Substitutions in a nanobody designed against an antibiotic biosynthesis monooxygenase

The target was an antibiotic biosynthesis monooxygenase from Paracoccaceae, possibly a single domain of it.

Target sequence: MPYVISHFFPAGTAAQYEAAMRAMNGALGRIPEGQIAHVAGPVPGGFQVIAIQESKDSWDRFMTEVFAPLMGRGIKGGFTAPPTELAFEATHFYR

Starting nanobody, numbered sequentially rather than by an antibody scheme: QVQLVETGGGSVQAGDSLTLSCAASERLSDNYFVGWYRQVPGKEREPVAALDWGTGRTNYADSVEGRFTISRDNAKNTMYLRMSSLKPEDTAVYYCAAIDAYSMFFAKLYWGQGTQVTVSS

Computed backbone of the complex, before any changes:
Amino acid sequence: MPYVISHFFPAGTAAQYEAAMRAMNGALGRIPEGQIAHVAGPVPGGFQVIAIQESKDSWDRFMTEVFAPLMGRGIKGGFTAPPTELAFEATHFYR
Amino acid sequence: QVQLVETGGGSVQAGDSLTLSCAASERLSDNYFVGWYRQVPGKEREPVAALDWGTGRTNYADSVEGRFTISRDNAKNTMYLRMSSLKPEDTAVYYCAAIDAYSMFFAKLYWGQGTQVTVSS
């Protein structure tokens, strides 16, 4: 079942997103394994990021193997406040 | 705010085993990651092992895979790093960390003060 993660970053900017993506790409060198789609853009009041993963397990693997080690080093210029999250298992998925 | 207390560091000989402990001041929720990092003077701090508190999933740096094991005791809010087959290159200050992860783009980090591990030949 695809797993969908939506994060809204209040007052977030494209520059903050790009800094985080550069740090992640430097650590990984590719898009995260198990990611079906990734979209991001400015919205009223901040910045929206949405990822669709092949499964929740693929998301949990990414968080453990890539994100947690990366955060131990920090991300200069990234987002400065926690996002609002909506996450769910998709019951309908069309391409 | 999470406080972390490290114990178990010391001096050992190559080939020995040593177990580090890191106790958290409060119960960690399922969104936390915990981990061990190490730093040799003059070099950047590097990841050694990480554990997803909620799922138990682990990850290891290539240089320690097969020799080190990270584990947890939920009832004690404590994580461990069992280090076996220690080598002189494992000599470093070891830091435990707790990572309150909110997103692939944002987390809060809490660090222990570090514990010295010295491995002599």

All structures and binding outcomes were computational estimates, and none was measured.

Modeling suggested that, upon p.Phe105Leu/p.Ala107Thr in CDR3, the binder lost affinity for the target. Binder Phe105 had sat in a largely hydrophobic pocket formed by target Phe9, Tyr17, Ala20, Met21, His38, Val49 and Phe79, while binder Ala107 had touched target Phe67 and Met71. The candidate could not be placed reliably. Leucine may have underfilled the pocket, or the threonine hydroxyl may have suited its nonpolar neighbors poorly.

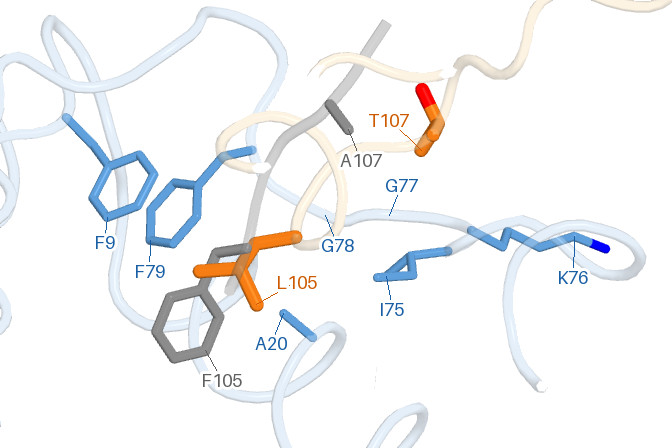
The p.Phe105Leu/p.Ala107Thr sites near target Phe9, Ala20 and Phe79, with old side chains gray, new ones orange and target residues blue. These views use one predicted model apiece and draw its polar contacts as dashes; only those that persist from model to model count as bonds in the text.

The p.Ser103Val variant was predicted to bind less tightly than the starting design, which remained the best so far. In CDR3, Ser103 had hydrogen-bonded to target His7 and rested against target Pro83. No dependable pose emerged with valine, which lacks the hydroxyl and adds a branch, so either lost bonding or crowding was plausible.

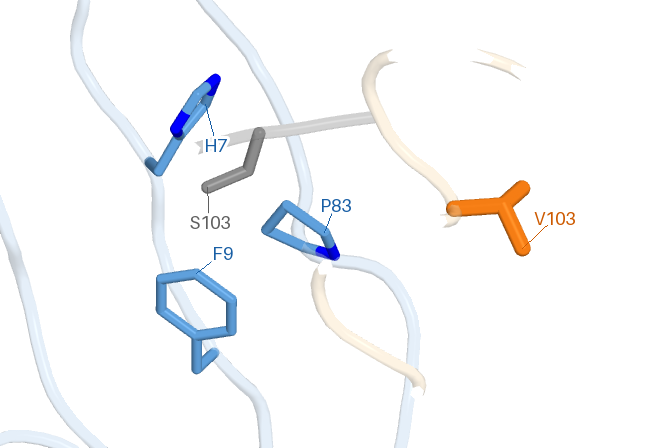
Substitution p.Ser103Val laid onto the earlier design's pose, with target His7, Phe9 and Pro83.

Owing to p.Tyr102His/p.Ala107Phe in CDR3, the modeled complex strengthened, and this candidate became the best design so far. Binder Phe107 kept alanine's contacts with target Phe67 and Met71 and extended to Ile75 and Lys76. Binder His102 still touched target Pro82 but lost tyrosine's contact with Pro83 and its backbone hydrogen bond to His7. Wider hydrophobic coverage by Phe107 was a plausible explanation, although neither substitution was tried alone.

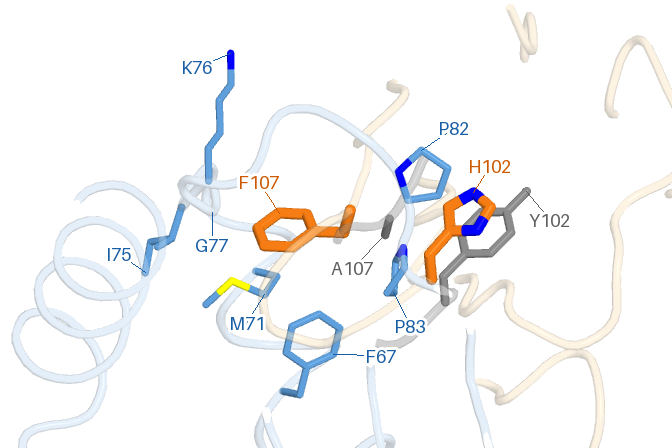
The p.Tyr102His/p.Ala107Phe sites with target Phe67, Met71, Ile75, Lys76, Pro82 and Pro83.

The binder was next altered by p.Ser103Lys/p.Phe105His, and its predicted grip loosened greatly. Its position on the target became uncertain. A long, charged lysine replaced the small serine bonded to target His7, and a polar imidazole replaced the phenyl ring beside target Tyr17, Met21 and Phe79. Either could have been costly, since burying charged or polar groups strips them of water.

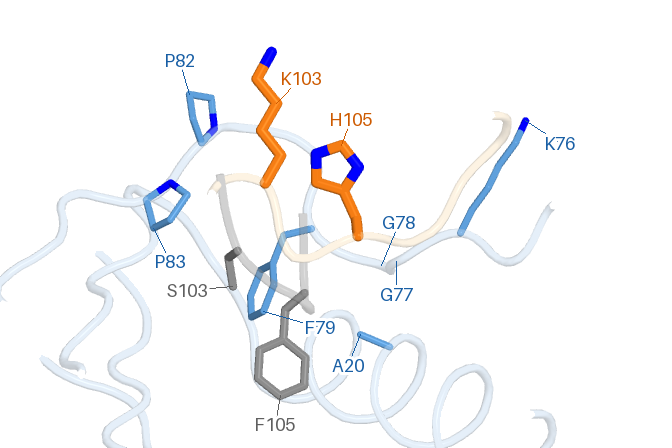
Substitutions p.Ser103Lys/p.Phe105His laid onto the earlier design's pose, with target Ala20, Phe79, Pro82 and Pro83.

With p.Arg57Glu/p.Phe106Tyr, modeling indicated a large loss of affinity and gave no trustworthy pose. Arg57 in CDR2 had formed a salt bridge with target Asp57 and lain against Asp60, Arg61 and Thr64, so glutamate would have faced two acidic residues. Phe106 in CDR3 had covered the target loop from Phe79 to Pro83, where an added hydroxyl might not have fitted. The two effects could not be separated.

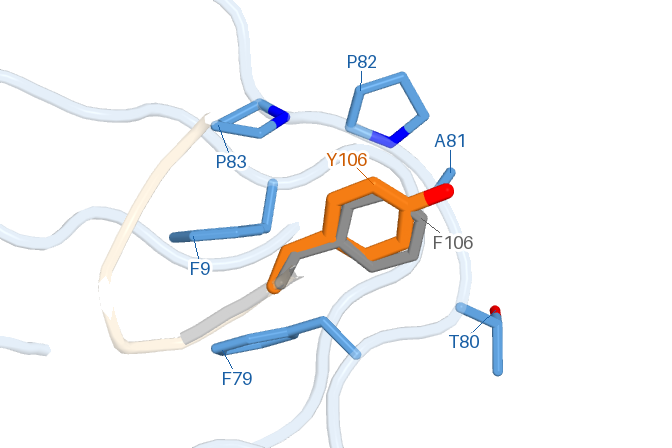
Substitution p.Phe106Tyr with target Phe9 and the Phe79 to Pro83 loop.

The p.Asn59His/p.Ser103His variant was expected to bind far less tightly than the best design so far. Asn59 in CDR2 had lain against target Thr64 and Glu65, and binder Ser103 against target His7, Phe9 and Pro83. Both sites received a bulkier ring, which may have crowded them, but the model was too uncertain to show this.

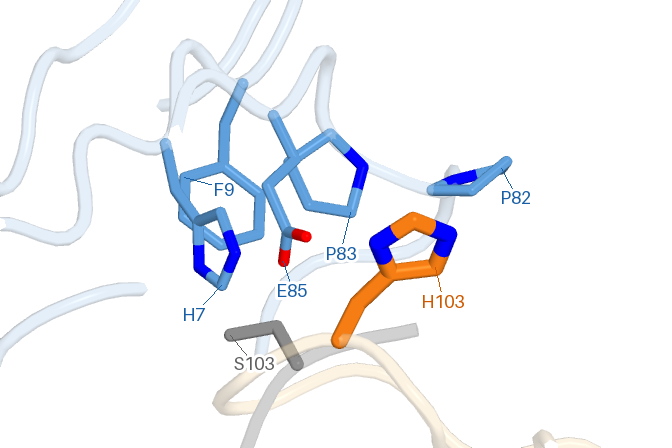
Substitution p.Ser103His with target His7, Phe9, Pro83 and Glu85.

Owing to p.Asp52Phe/p.Ala101Asn, the predicted complex weakened sharply and no longer had a well-defined arrangement. Phenylalanine removed a CDR2 negative charge near target Asp60 but added considerable bulk. Asparagine put a polar amide where Ala101 of CDR3 had touched target Phe67. Any electrostatic relief was apparently outweighed by a poor fit at one or both sites.

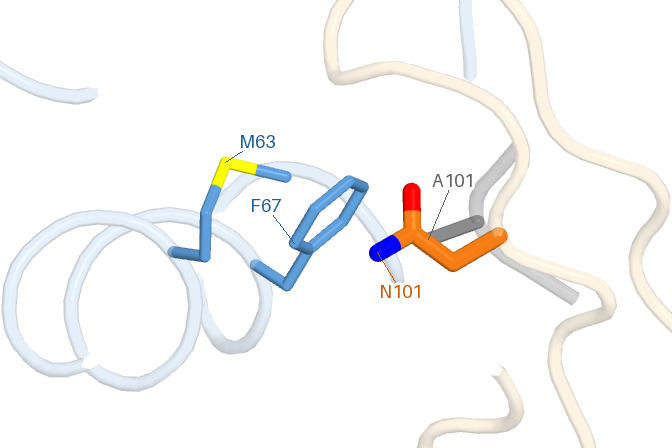
Substitution p.Ala101Asn with target Met63 and Phe67.

The next candidate carried p.Arg57Lys/p.Phe107Gly, and its computed hold on the target was much looser. No reliable pose was obtained. Lysine preserved the charge facing target Asp57, though not arginine's broad guanidinium group. Glycine removed the ring that had covered target Phe67, Met71, Ile75 and Lys76 and probably made CDR3 more flexible, so lysine alone could not be blamed.

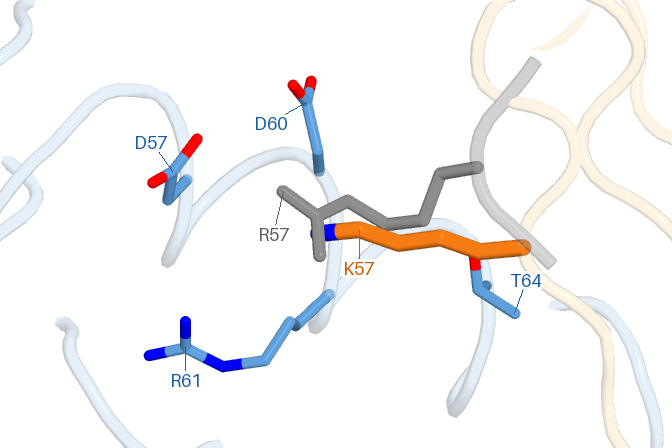
Substitution p.Arg57Lys with target Asp57, Asp60, Arg61 and Thr64.

Modeling suggested that, upon p.His102Gly/p.Phe107Ala, the binder lost much of its affinity. The candidate could not be positioned with confidence. It lacked both the ring against target Pro82 and the ring against the patch around target Met71. Alanine at binder position 107 had been compatible with the starting pose, which suggested that glycine at 102, or the loss of both rings together, mattered.

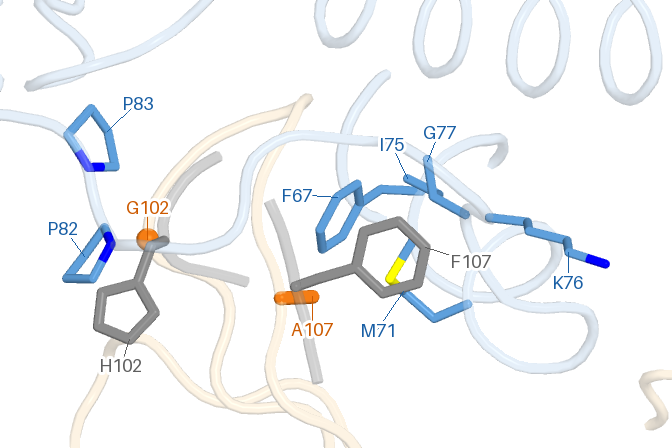
The p.His102Gly/p.Phe107Ala sites with target Phe67, Met71, Ile75, Pro82 and Pro83.

The p.Phe33Tyr/p.Ala50Met variant was predicted to bind more tightly than the best design so far and replaced it. Tyr33 in CDR1 kept phenylalanine's contacts with target Met63, Thr64 and Ala68. In CDR2, Ala50 had only grazed the target, whereas Met50 settled against target Ala68 and Pro69. The longer nonpolar side chain may have filled a gap beside this helix, although a contribution from tyrosine was not excluded.

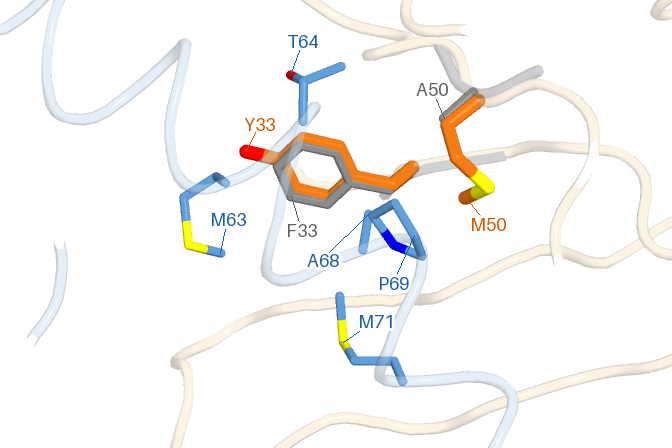
The p.Phe33Tyr/p.Ala50Met sites with target Met63, Thr64, Ala68 and Pro69.

Owing to p.Ser103Thr/p.Phe106Val, the modeled complex weakened greatly, leaving no credible pose. Threonine retained a hydroxyl that might have bonded to target His7, but it was branched like the valine tried earlier. Valine at binder position 106 was probably too short to cover target Thr80 to Pro83 as phenylalanine had. Every replacement for Ser103 had been larger, consistent with limited room there.

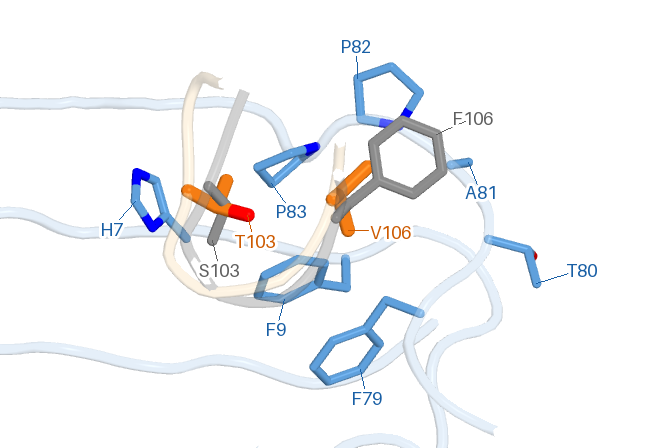
The p.Ser103Thr/p.Phe106Val sites with target His7, Phe9 and the Phe79 to Pro83 loop.

The binder was then altered by p.Phe105Tyr/p.Phe107Leu, which markedly loosened its predicted grip. Binder Tyr105 kept the pocket contacts, reached target Val49 and hydrogen-bonded to target His38. Binder Leu107 touched target Phe67 and Met71, as phenylalanine had, and also Ile75. These contacts did not explain the loss. The new bond may not have repaid the cost of burying a hydroxyl, or leucine may have fitted less well than a flat ring.

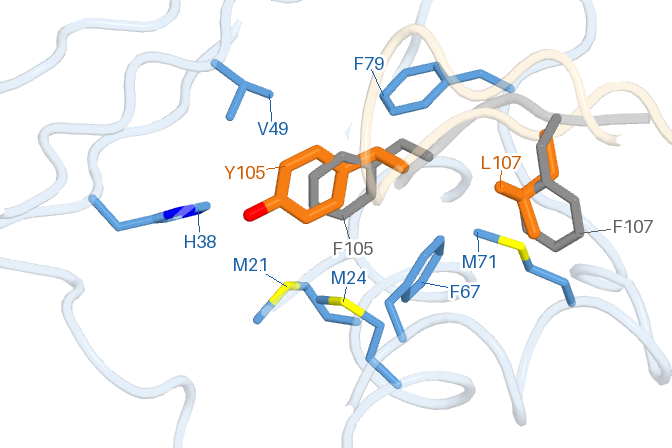
The p.Phe105Tyr/p.Phe107Leu sites with target Met21, His38, Val49, Phe67 and Met71.

Upon p.Leu109Ile in CDR3, the binder lost affinity in the model. Isoleucine kept leucine's contact with target Gly72 and added one with Met71, so the contacts did not account for the outcome. Branching nearer the backbone may have suited this part of the loop less well.

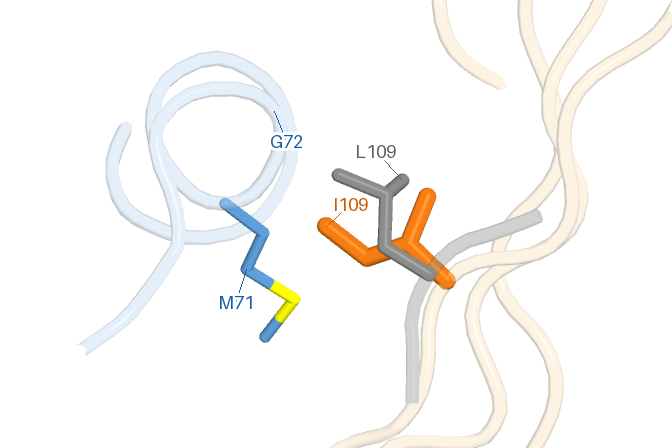
Substitution p.Leu109Ile with target Met71 and Gly72.

The p.Asp52Lys variant was computed to bind more tightly and became the best design so far. Asp52 in CDR2 had placed a negative charge near target Asp60, and lysine converted this pairing into a salt bridge. Contacts also shifted elsewhere, with binder Asn59 gaining a hydrogen bond to the backbone of target Glu65 and binder Phe107 exchanging target Phe67 for Met24. The gain belonged to this single substitution and most likely reflected better charge complementarity.

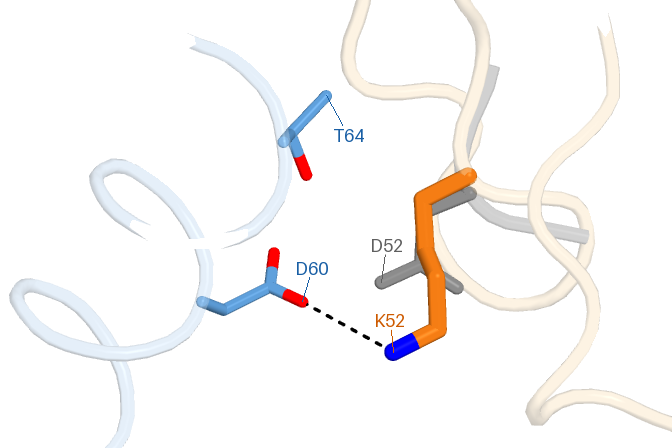
Substitution p.Asp52Lys with target Asp60 and Thr64.

Owing to p.Thr55Val/p.Leu109Tyr, the predicted complex weakened substantially. Thr55 in CDR2 had scarcely reached target Asp60, and valine made no consistent contact. Binder Tyr109 hydrogen-bonded to the backbone of target Met71 but gave up leucine's contact with Gly72. Framework Tyr37 also lost its packing and hydrogen bond with target Gly72. The larger ring may have disturbed this helix end, though an effect of valine remained possible.

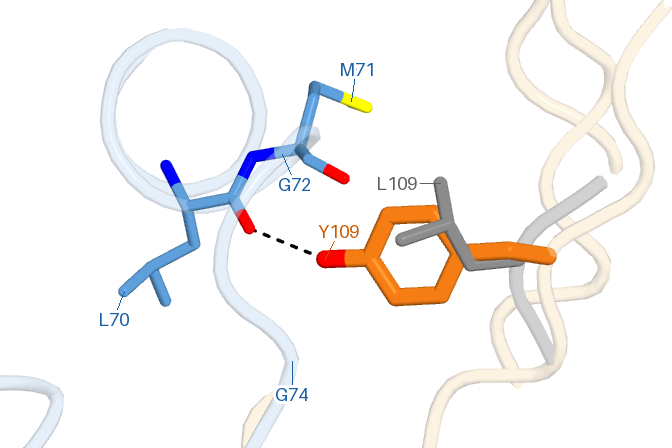
Substitution p.Leu109Tyr with target Leu70, Met71, Gly72 and Gly74.

The following candidate carried p.Ile99Pro/p.Phe107Leu, and its modeled grip was far looser, with no convincing pose. Binder Ile99 had touched target Met71, and binder Phe107 had spanned target Met24, Met71, Gly74 and Ile75. Proline could have distorted the base of CDR3 by restricting the backbone. Leucine at 107 had now appeared in two unfavorable candidates, but never alone.

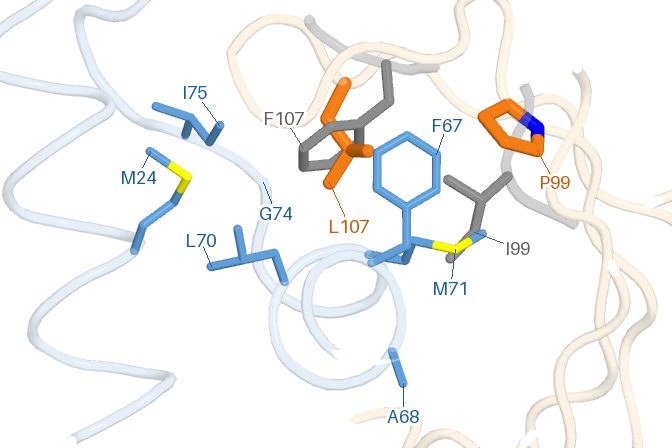
The p.Ile99Pro/p.Phe107Leu sites with target Met24, Met71, Gly74 and Ile75.

Modeling suggested that, upon p.Asn59Thr/p.Asp100Glu, the binder gained affinity, and both substitutions were kept. Binder Thr59 gave up asparagine's contact with target Thr64 and its hydrogen bond to the Glu65 backbone, but still touched Glu65 and reached Pro69. Nearby, binder Tyr37 gained contact with target Pro69, and binder Arg57 formed an additional salt bridge with target Glu65. Neither residue at CDR3 position 100 touched the target consistently. Better seating along the helix was plausible, although glutamate could have acted indirectly.

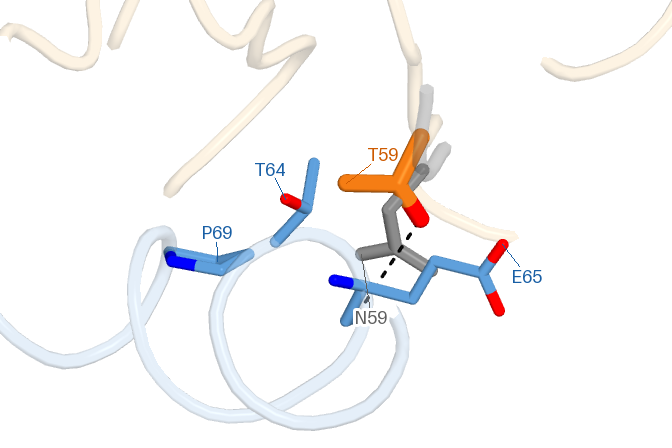
Substitution p.Asn59Thr with target Thr64, Glu65 and Pro69.

This candidate was the best overall, with a confidently modeled interface and far stronger predicted binding than the starting design. It carried p.Phe33Tyr/p.Ala50Met/p.Asp52Lys/p.Asn59Thr/p.Asp100Glu/p.Tyr102His/p.Ala107Phe.

Final nanobody sequence: QVQLVETGGGSVQAGDSLTLSCAASERLSDNYYVGWYRQVPGKEREPVAMLKWGTGRTTYADSVEGRFTISRDNAKNTMYLRMSSLKPEDTAVYYCAAIEAHSMFFFKLYWGQGTQVTVSS

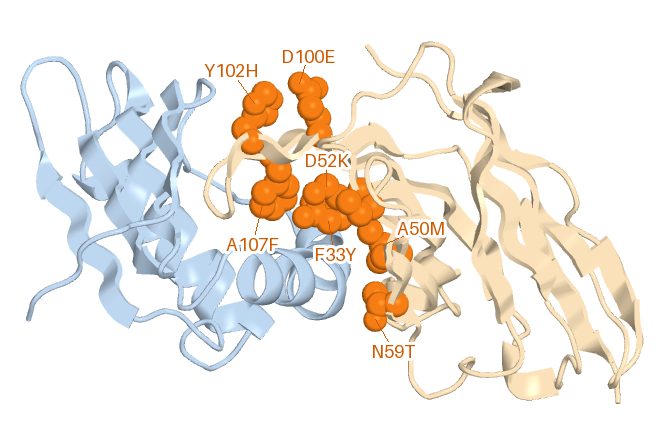
The whole final complex, with the target pale blue, the binder pale orange and side chains differing from the start as orange spheres.

Overall, the predictions favored large hydrophobic side chains in CDR3. Binder Phe105 occupied the pocket around target Tyr17, Met21 and Phe79, Phe106 covered the target loop from Phe79 to Pro83, and Phe107 lay against target Met71 and Ile75. Binder Met104, which was never varied, packed among target Met24, Trp59, Phe62 and Phe67. Along the target surface from Met63 to Gly72, the favored design presented Tyr33, Tyr37, Met50, Thr59 and Leu109. Positive charge at binder positions 52 and 57 suited the acidic target residues Asp57, Asp60 and Glu65, although the Lys52 salt bridge was not evident in the final model.

The predictions disfavored enlarging binder Ser103, even though its contacts were also absent from the final model, and disfavored replacing Leu109, shrinking or adding polarity to the three CDR3 phenylalanines, or placing negative charge near target Asp57 and Asp60. Only p.Ser103Val, p.Leu109Ile and p.Asp52Lys were examined singly, so the other preferences were less certain. Added contacts or hydrogen bonds did not by themselves ensure a predicted gain.